The target, a DUF5640 domain-containing protein: MKQFYLLAIVATLITACDGLKAIPSEKKSYIGTWQGEYMAITITSDAKINYKYKKDTVSKTIQAPIFEFIGNDFKVSVSGLNTVFVVSKVPYFEDGVWKMVIDDQLVIRKNALYL

The starting antibody Fv: VH: QVQLVQSGAEVKKPGASVKVSCKASGYDFEYDFISWVRQAPGQGLEWMGWILPSLGNTNYAQKLQGRVTMTTDTSTSTAYMELRSLRSDDTAVYYCARGTMDMPFLLDLWGRGTLVTVSS VL: DIQMTQSPSSVSASVGDRVTITCRASQGIDNYLAWYQQKPGKAPKLLIYAASNLQSGVPSRFSGSGSGTDFTLTISSLQPEDFATYYCQQHLSTRLTFGGGTKVEIK

This is the structural model for those sequences.
């Protein structure tokens, strides 16, 4: 009988000197909380991410600073290992919402201030 | 200083066109929206449309569809509104106004307005 | 498009009076309602967004309430500088619409 395990990855900041301190102005549109079918990612103005993924029995969580932008893509370091988030479509406005395509998922930006 | 600076007053004859400019300064022009709103003398506010500079996509009020064109020049942070086939009831003050990326349809910053007079 | 019906069209009031202006949307807009103040010869100025949030620099005598379809702007104690025309505007739809305006004038 095989057991399935839920895997969770907790990332920590490795060093402040190696990561970005702020999102570059040309990447300002990336800032926000983005929700897709299998993932959610929050990208903050101080260049940090909170990423959650869940599909079937696979679960991942990454909390890490952004190390650098590589074209439209960005890289984070998690315990000395690099993870690249591929942005195949940069943020765009369609159907009354902001969208982008990241890690082959369409994500929609959550409205931040409708209270 | 965050501001929108509009071009000066215009006098036009019926059938002509007008193009009003709106120069933004003090904020990142590309990802914030520019709406155009007009006000006829003694009347209320009428939304004309908006443009998103980064993508060039627009949305126009149904009443003005086919007569209005909104454009931007991101190198100069300037938005333009062109209204064609002018009629006397197009006499109004024309405002540009900003909607931010987070609240695109809330108009938190306004230009001073541009009076366009259409008369025979 | 979402129709915005504003009432009354005008109100006569004295300094110190409590003034209430209403705005009704033709369909639910949650709390996506803004209020603007406009003085003669000037551009509109944002007062309130998301039904009840005061814009920075707006005096606390202004307040907004409501959700869904029915909204209210209240000036708790009218000041001389508050004589102006007030507009509501829904900011939910990609096609912005304004109320017809309410002129607040000296009694």
């Amino acid at each position: 009988m095989k057991q399935f395990y839920l895997l969770a990855i907790v990332a920590t900041l490795i060093t402040a000197c190696d990561g970005l301190k702020a999102i570059p102005s040309e990447k300002k549109s990336y800032i926000g909380t983005w929700q897709g079918e299998y993932m959610a990612i929050t990208i903050t103005s101080d260049a940090k991410i909170n990423y959650k993924y869940k599909k079937d029995t696979v679960s991942k969580t990454i909390q890490a600073p952004i190390f650098e932008f590589i074209g439209n893509d960005f890289k984070v370091s998690v315990s000395g290992l690099n993870t690249v988030f591929v942005v195949s479509k940069v943020p765009y406005f369609e159907d009354g919402v902001w969208k982008m395509v990241i890690d082959d998922q369409l994500v929609i930006r959550k409205n931040a201030l409708y209270l | 200083q965050v501001q929108l600076v509009q071009s000066g007053a215009e006098v036009k004859k019926p059938g002509a066109s007008v193009k009003v400019s709106c120069k933004a300064s003090g904020y990142d022009f590309e990802y914030d929206f520019i709406s155009w709103v007009r006000q006829a003398p003694g009347q209320g506010l009428e939304w004309m449309g908006w443009i998103l500079p980064s993508l060039g996509n627009t949305n126009y009020a149904q009443k003005l569809q086919g007569r209005v064109t909104m454009t931007t020049d991101t190198s100069t942070s300037t938005a333009y509104m062109e209204l064609r086939s002018l009629r006397s009831d197009d006499t109004a003050v024309y405002y540009c106004a900003r909607g931010t990326m987070d609240m695109p349809f809330l108009l938190d910053l306004w230009g001073r307005g541009t009076l366009v007079t259409v008369s025979s | 498009d979402i129709q915005m019906t504003q009432s009354p069209s005008s109100v006569s009031a004295s300094v110190g009076d409590r003034v209430t202006i209403t705005c009704r949307a033709s369909q639910g807009i949650d709390n996506y309602l803004a209020w603007y103040q406009q003085k003669p010869g000037k551009a509109p100025k944002l007062l309130i967004y998301a039904a009840s949030n005061l814009q920075s620099g707006v005096p606390s005598r202004f307040s907004g309430s409501g959700s869904g379809t029915d909204f209210t702007l209240t000036i708790s104690s009218l000041q001389p500088e508050d004589f102006a025309t007030y507009y509501c505007q829904q900011h939910l739809s990609t096609r912005l619409t304004f109320g017809g305006g309410t002129k607040v004038e000296i009694k």

The site comprised Lys28 and Ser29 in a helix, Phe93, Trp98 and Arg109 in strands, and loop residues including Asn111 through Tyr114. Target residues carry no prefix, while H: and L: mark the antibody's heavy and light chains, each numbered sequentially. All structures and binding effects described here were computed, not measured. Each round modified the parent, the best design up to that point.

In round 1, the modelled interface was plausibly more stable after H:N57Q and H:M103L. In CDR-H2, H:Asn57 had only grazed Phe93, whereas the longer glutamine hydrogen-bonded to its backbone. In CDR-H3, leucine packed against Leu113 as methionine had, and elsewhere H:Asp28 gained a salt bridge to Lys28. Neither substitution could be credited alone, and both entered the parent.

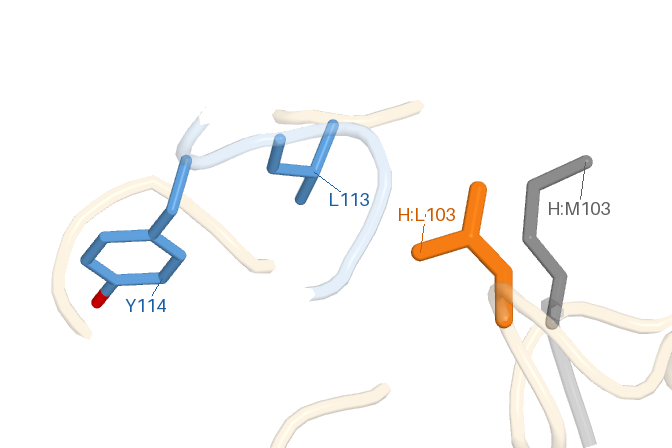
H:M103L near Leu113 and Tyr114, with the old side chain gray, the new one orange and target residues blue. Dashes in these pictures mark polar contacts in a single prediction; only those that persist from model to model count as bonds in the text.

With H:Y31S, in round 2, the binder was predicted to underperform the parent. The CDR-H1 tyrosine had rested against Ser29, but serine merely brushed Lys28, Ser29 and Trp98. It was probably too small to replace the ring's packing surface.

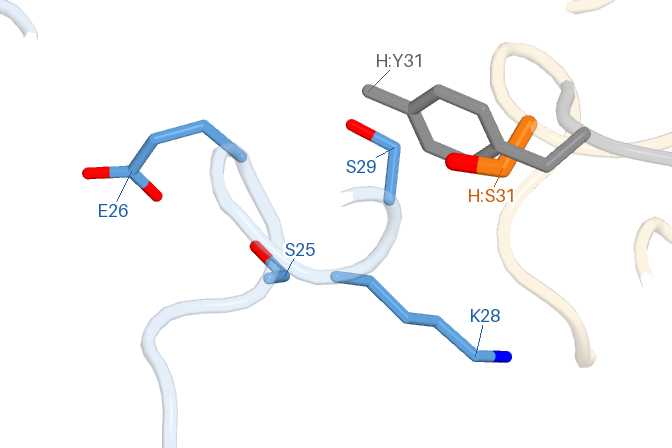
H:Y31S with Ser25, Glu26, Lys28 and Ser29.

In round 3, L:Y32E appeared to leave predicted affinity much lower. This CDR-L1 tyrosine had hydrogen-bonded to Asn111 and packed against Leu113 and Tyr114. Glutamate offered just a hydrogen bond to Tyr114, apparently a poor exchange for an aromatic ring over nonpolar surface.

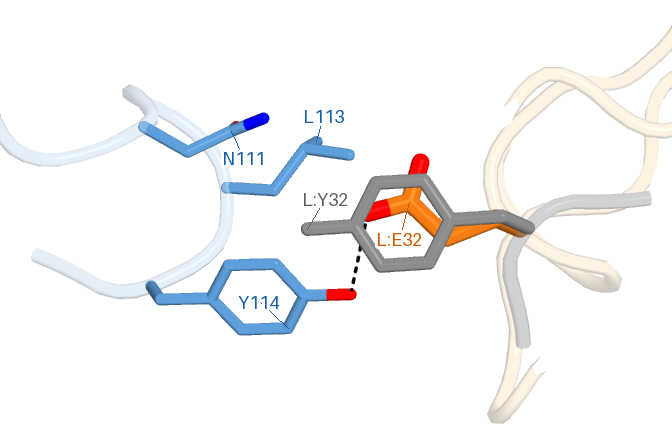
L:Y32E with Asn111, Leu113 and Tyr114.

Relative to the parent, H:I34L with H:M101Q seemed to strongly disfavor complex formation in the round 4 model. H:Ile34 had made no steady target contact, but H:Met101 in CDR-H3 had lain against Ser29, Trp98 and Arg109, with a backbone hydrogen bond to Trp98. The variant could not be placed reliably on the target. Putting a polar amide in methionine's place was the likelier cause, although the pairing left this unproven.

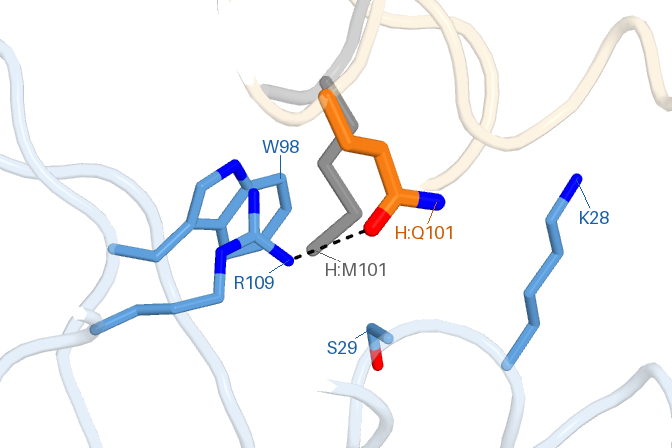
H:M101Q with Lys28, Ser29, Trp98 and Arg109.

Under H:E30I, in round 5, computed affinity held roughly steady. Neither residue engaged the target consistently from this CDR-H1 position. Neighboring H:Tyr31 gained a hydrogen bond to the Glu26 backbone without evident benefit, and the parent was retained.

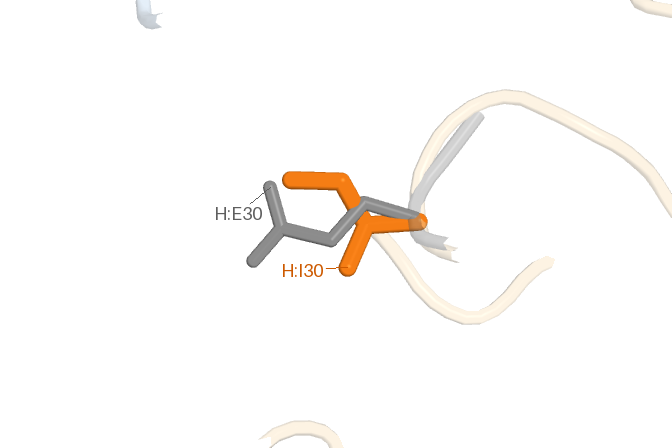
H:E30I, with no target residue close enough to draw.

After H:Y31E, in round 6, the predicted interface was plausibly far less stable. Glutamate still packed against Ser29, so the contacts did not explain the loss. Together with the serine result, this suggested that the ring mattered and that a negative charge, perhaps because Glu26 was nearby, carried an extra cost.

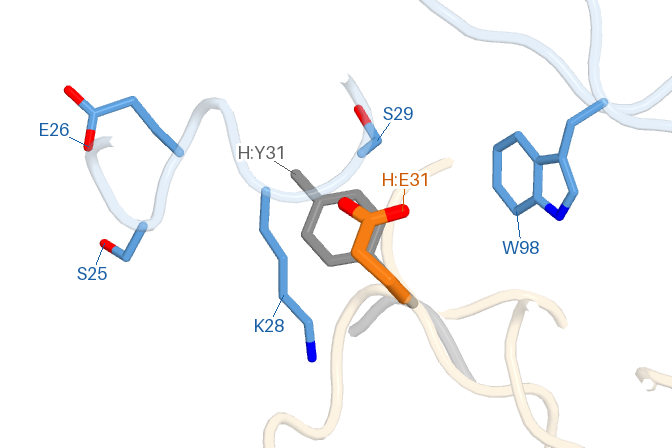
H:Y31E with Ser25, Glu26, Lys28, Ser29 and Trp98.

With H:F33K, in round 7, the binder was expected to fall far behind the parent. The CDR-H1 phenylalanine had packed against both Phe93 and Trp98, and with lysine no dependable binding pose emerged. A flexible, charged side chain was presumably ill suited to burial against these rings.

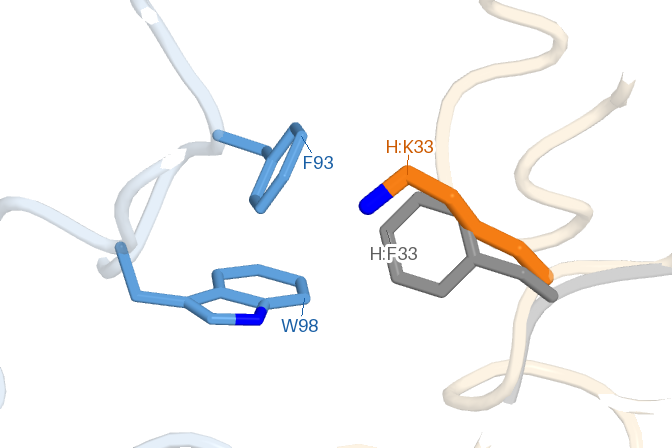
H:F33K laid onto the parent's pose, with Phe93 and Trp98.

In round 8, H:M101W appeared to leave computed affinity much lower. The fit of methionine against Ser29, Trp98 and Arg109 again gave way to an uncertain pose, this time from a single substitution. Tryptophan is hydrophobic but bulky and rigid, so the position seemed to need a slender, pliable side chain as well as a nonpolar one.

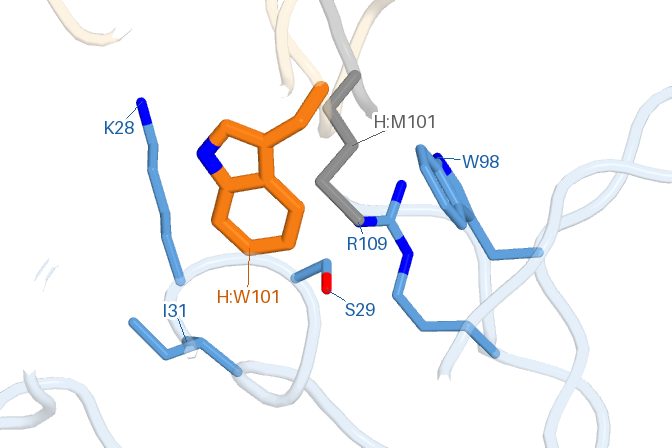
H:M101W with Lys28, Ser29, Ile31, Trp98 and Arg109.

Relative to the parent, L:H91F seemed to favor complex formation in the round 9 prediction. The CDR-L3 histidine had hardly reached Leu113, whereas phenylalanine packed against it. The slightly larger, nonpolar ring probably buried the leucine more fully. This variant became the parent.

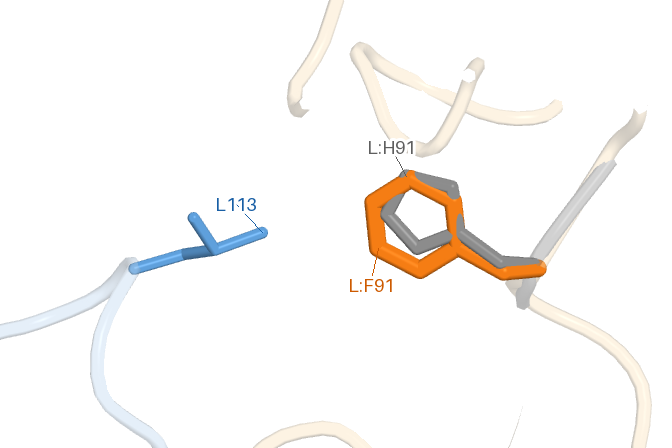
L:H91F with Leu113.

Under L:Y32E, tried on the new parent in round 10, predicted affinity went down. Tyrosine here had hydrogen-bonded to Asn111 and Tyr114 and packed against Leu113. Glutamate kept the Tyr114 bond and the Leu113 contact but lost Asn111. The penalty was milder than in round 3, possibly because some packing survived.

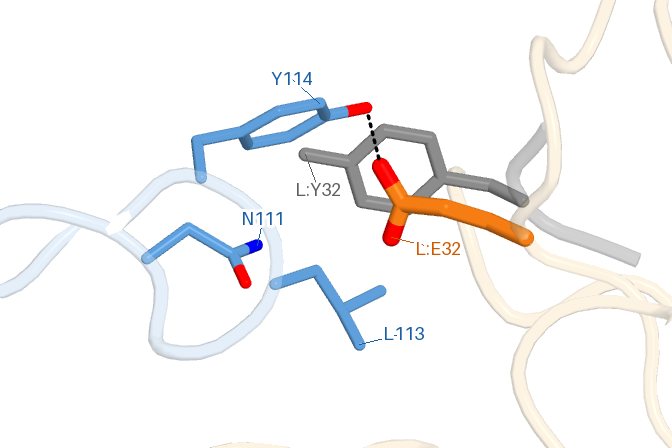
L:Y32E with Asn111, Leu113 and Tyr114.

After L:N53T, in round 11, the modelled interface was plausibly as stable as before. Neither asparagine nor threonine made lasting contact with the target from this CDR-L2 position, and the substitution was not kept.

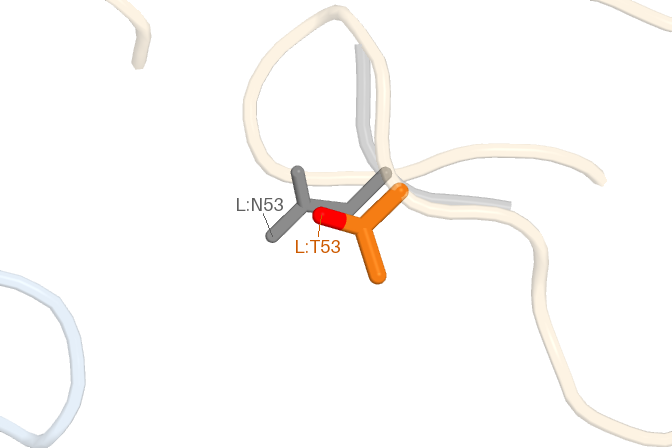
L:N53T, with no target residue within drawing range.

With H:D28E and H:L52P, in round 12, the binder was predicted to perform far worse than the parent. Glutamate preserved the salt bridge to Lys28 but not aspartate's packing against it. Proline gave up the contact of H:Leu52 with Trp98 and may have distorted CDR-H2. In the shifted interface, H:Pro53 met Trp98, while H:Tyr31 packed against Lys28 and hydrogen-bonded to the Ser25 backbone. These gains did not compensate, and the two substitutions' effects could not be separated.

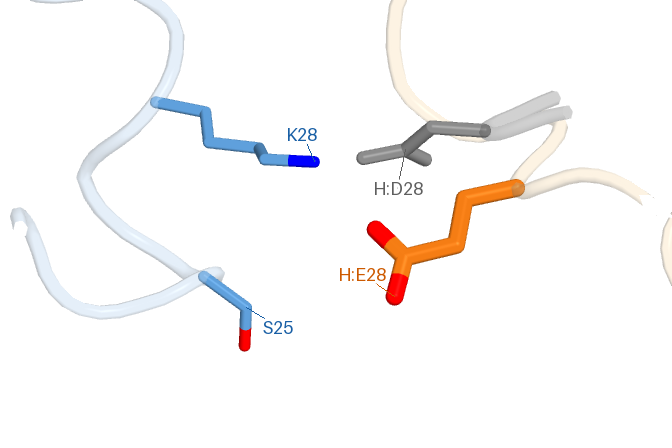
H:D28E with Ser25 and Lys28.

In round 13, H:D102S appeared to leave predicted affinity lower. The CDR-H3 aspartate had formed a salt bridge with Arg109, which serine reduced to a hydrogen bond. Although H:Tyr31 picked up contact with Lys28, the lost charge pairing seemed to count for more.

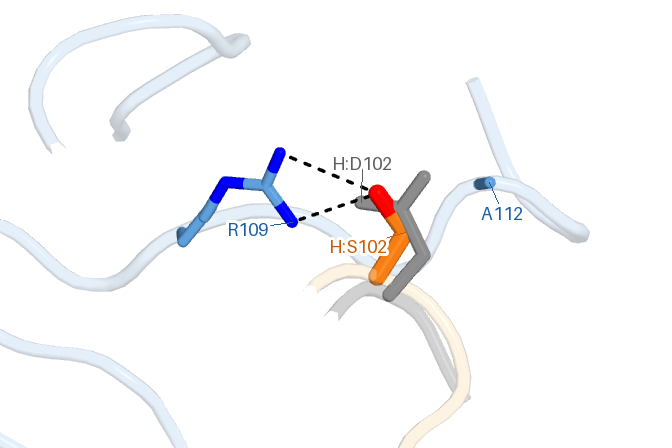
H:D102S with Arg109 and Ala112.

Relative to the parent, L:Y32F seemed to leave modelled complex formation about the same in round 14, and it was not adopted. Phenylalanine lacked tyrosine's hydrogen bonds to Asn111 and Tyr114 but packed against both residues and Leu113, while L:Asp30 gained a hydrogen bond to Tyr114. Set beside the glutamate results, this implied that the ring mattered more than its hydroxyl.

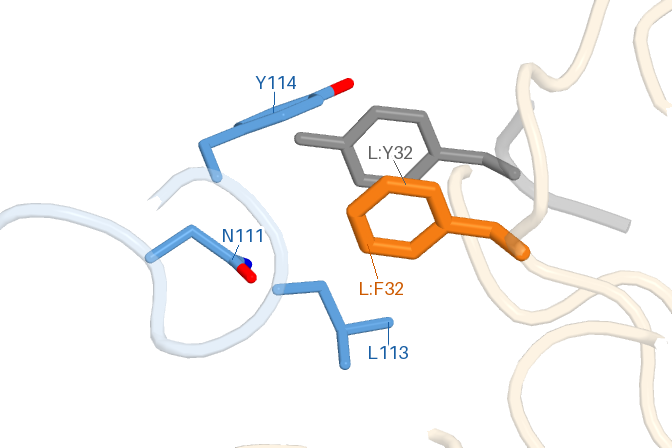
L:Y32F with Asn111, Leu113 and Tyr114.

Under H:L55D, in round 15, computed affinity went up, and the variant became the parent. The CDR-H2 leucine had packed against Tyr92, whereas aspartate made no steady target contact. H:Tyr31 gained packing against Trp98, and H:Asp28 lost its packing against Lys28. The contacts did not clearly explain the improvement, though a polar residue at the rim may have let the loops settle more favorably.

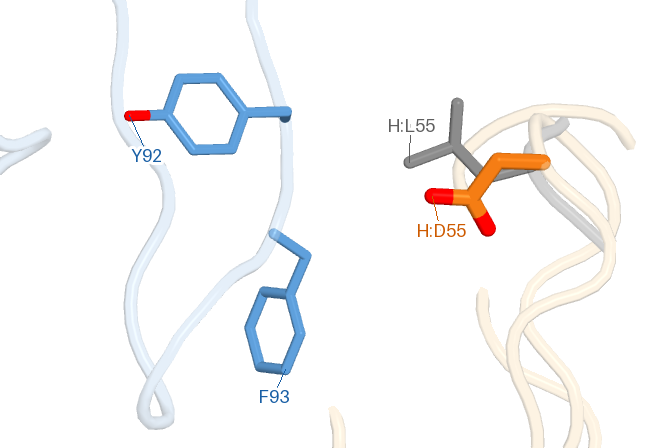
H:L55D with Tyr92 and Phe93.

After H:Q57W, in round 16, the predicted interface was plausibly much less stable. Glutamine had hydrogen-bonded to the Phe93 backbone, and the tryptophan variant had no convincing pose. The large indole probably could neither fit the space nor reproduce that bond.

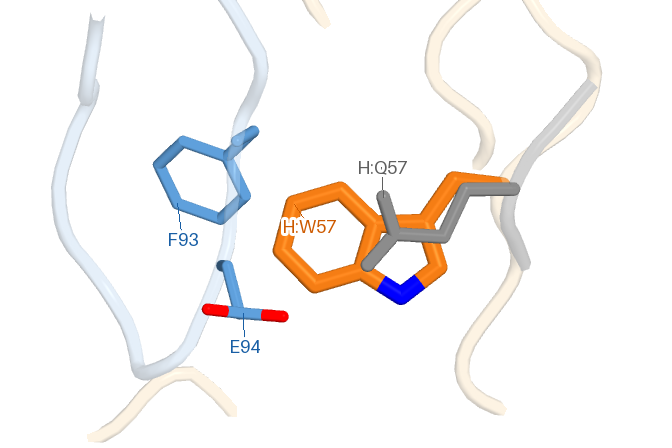
H:Q57W laid onto the parent's pose, with Phe93 and Glu94.

The best design was therefore that of round 15, carrying H:L55D, H:N57Q, H:M103L and L:H91F. It was predicted to bind far better than the starting antibody, and its interface was modelled with confidence.

Its sequence: VH: QVQLVQSGAEVKKPGASVKVSCKASGYDFEYDFISWVRQAPGQGLEWMGWILPSDGQTNYAQKLQGRVTMTTDTSTSTAYMELRSLRSDDTAVYYCARGTMDLPFLLDLWGRGTLVTVSS VL: DIQMTQSPSSVSASVGDRVTITCRASQGIDNYLAWYQQKPGKAPKLLIYAASNLQSGVPSRFSGSGSGTDFTLTISSLQPEDFATYYCQQFLSTRLTFGGGTKVEIK

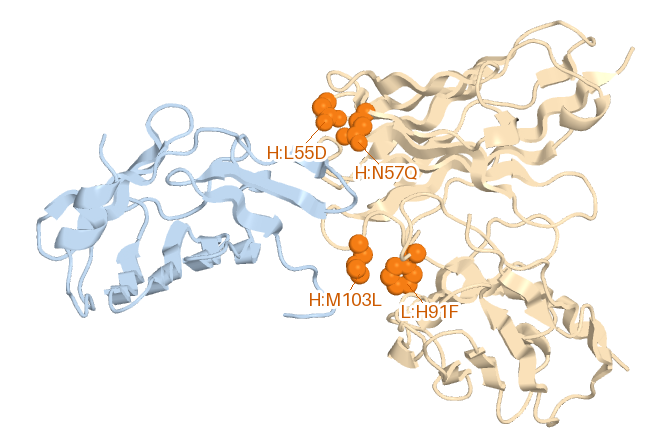
The final complex, with the target pale blue, the binder pale orange and side chains that differ from the start as orange spheres.

Overall, the predictions favored a binder that covered two nonpolar patches. At Phe93 and Trp98, they preferred an aromatic H:Phe33 and a slender, flexible H:Met101, accompanied by H:Trp50, H:Leu52 and H:Phe105, with the ring of H:Tyr31 spanning Ser29 and Trp98. Around Leu113 and Tyr114, they preferred phenylalanine at L:91 and either tyrosine or phenylalanine at L:32, with H:Leu103 and L:Ala50 completing the packing on Leu113. The favored polar contacts were the salt bridge from H:Asp102 to Arg109 and, less certainly, the hydrogen bond from H:Gln57 to the Phe93 backbone.

At the margins, aspartate was preferred to leucine at H:55, and the changes tried at H:30 and L:53 made little difference. The predictions argued against replacing the rings at H:31, H:33 or L:32 with charged residues, shrinking H:31 to serine, removing the charge at H:102, or placing tryptophan at H:57 or H:101. Glutamine at H:101 and proline at H:52 were also suspect, although each had been tried only alongside another substitution.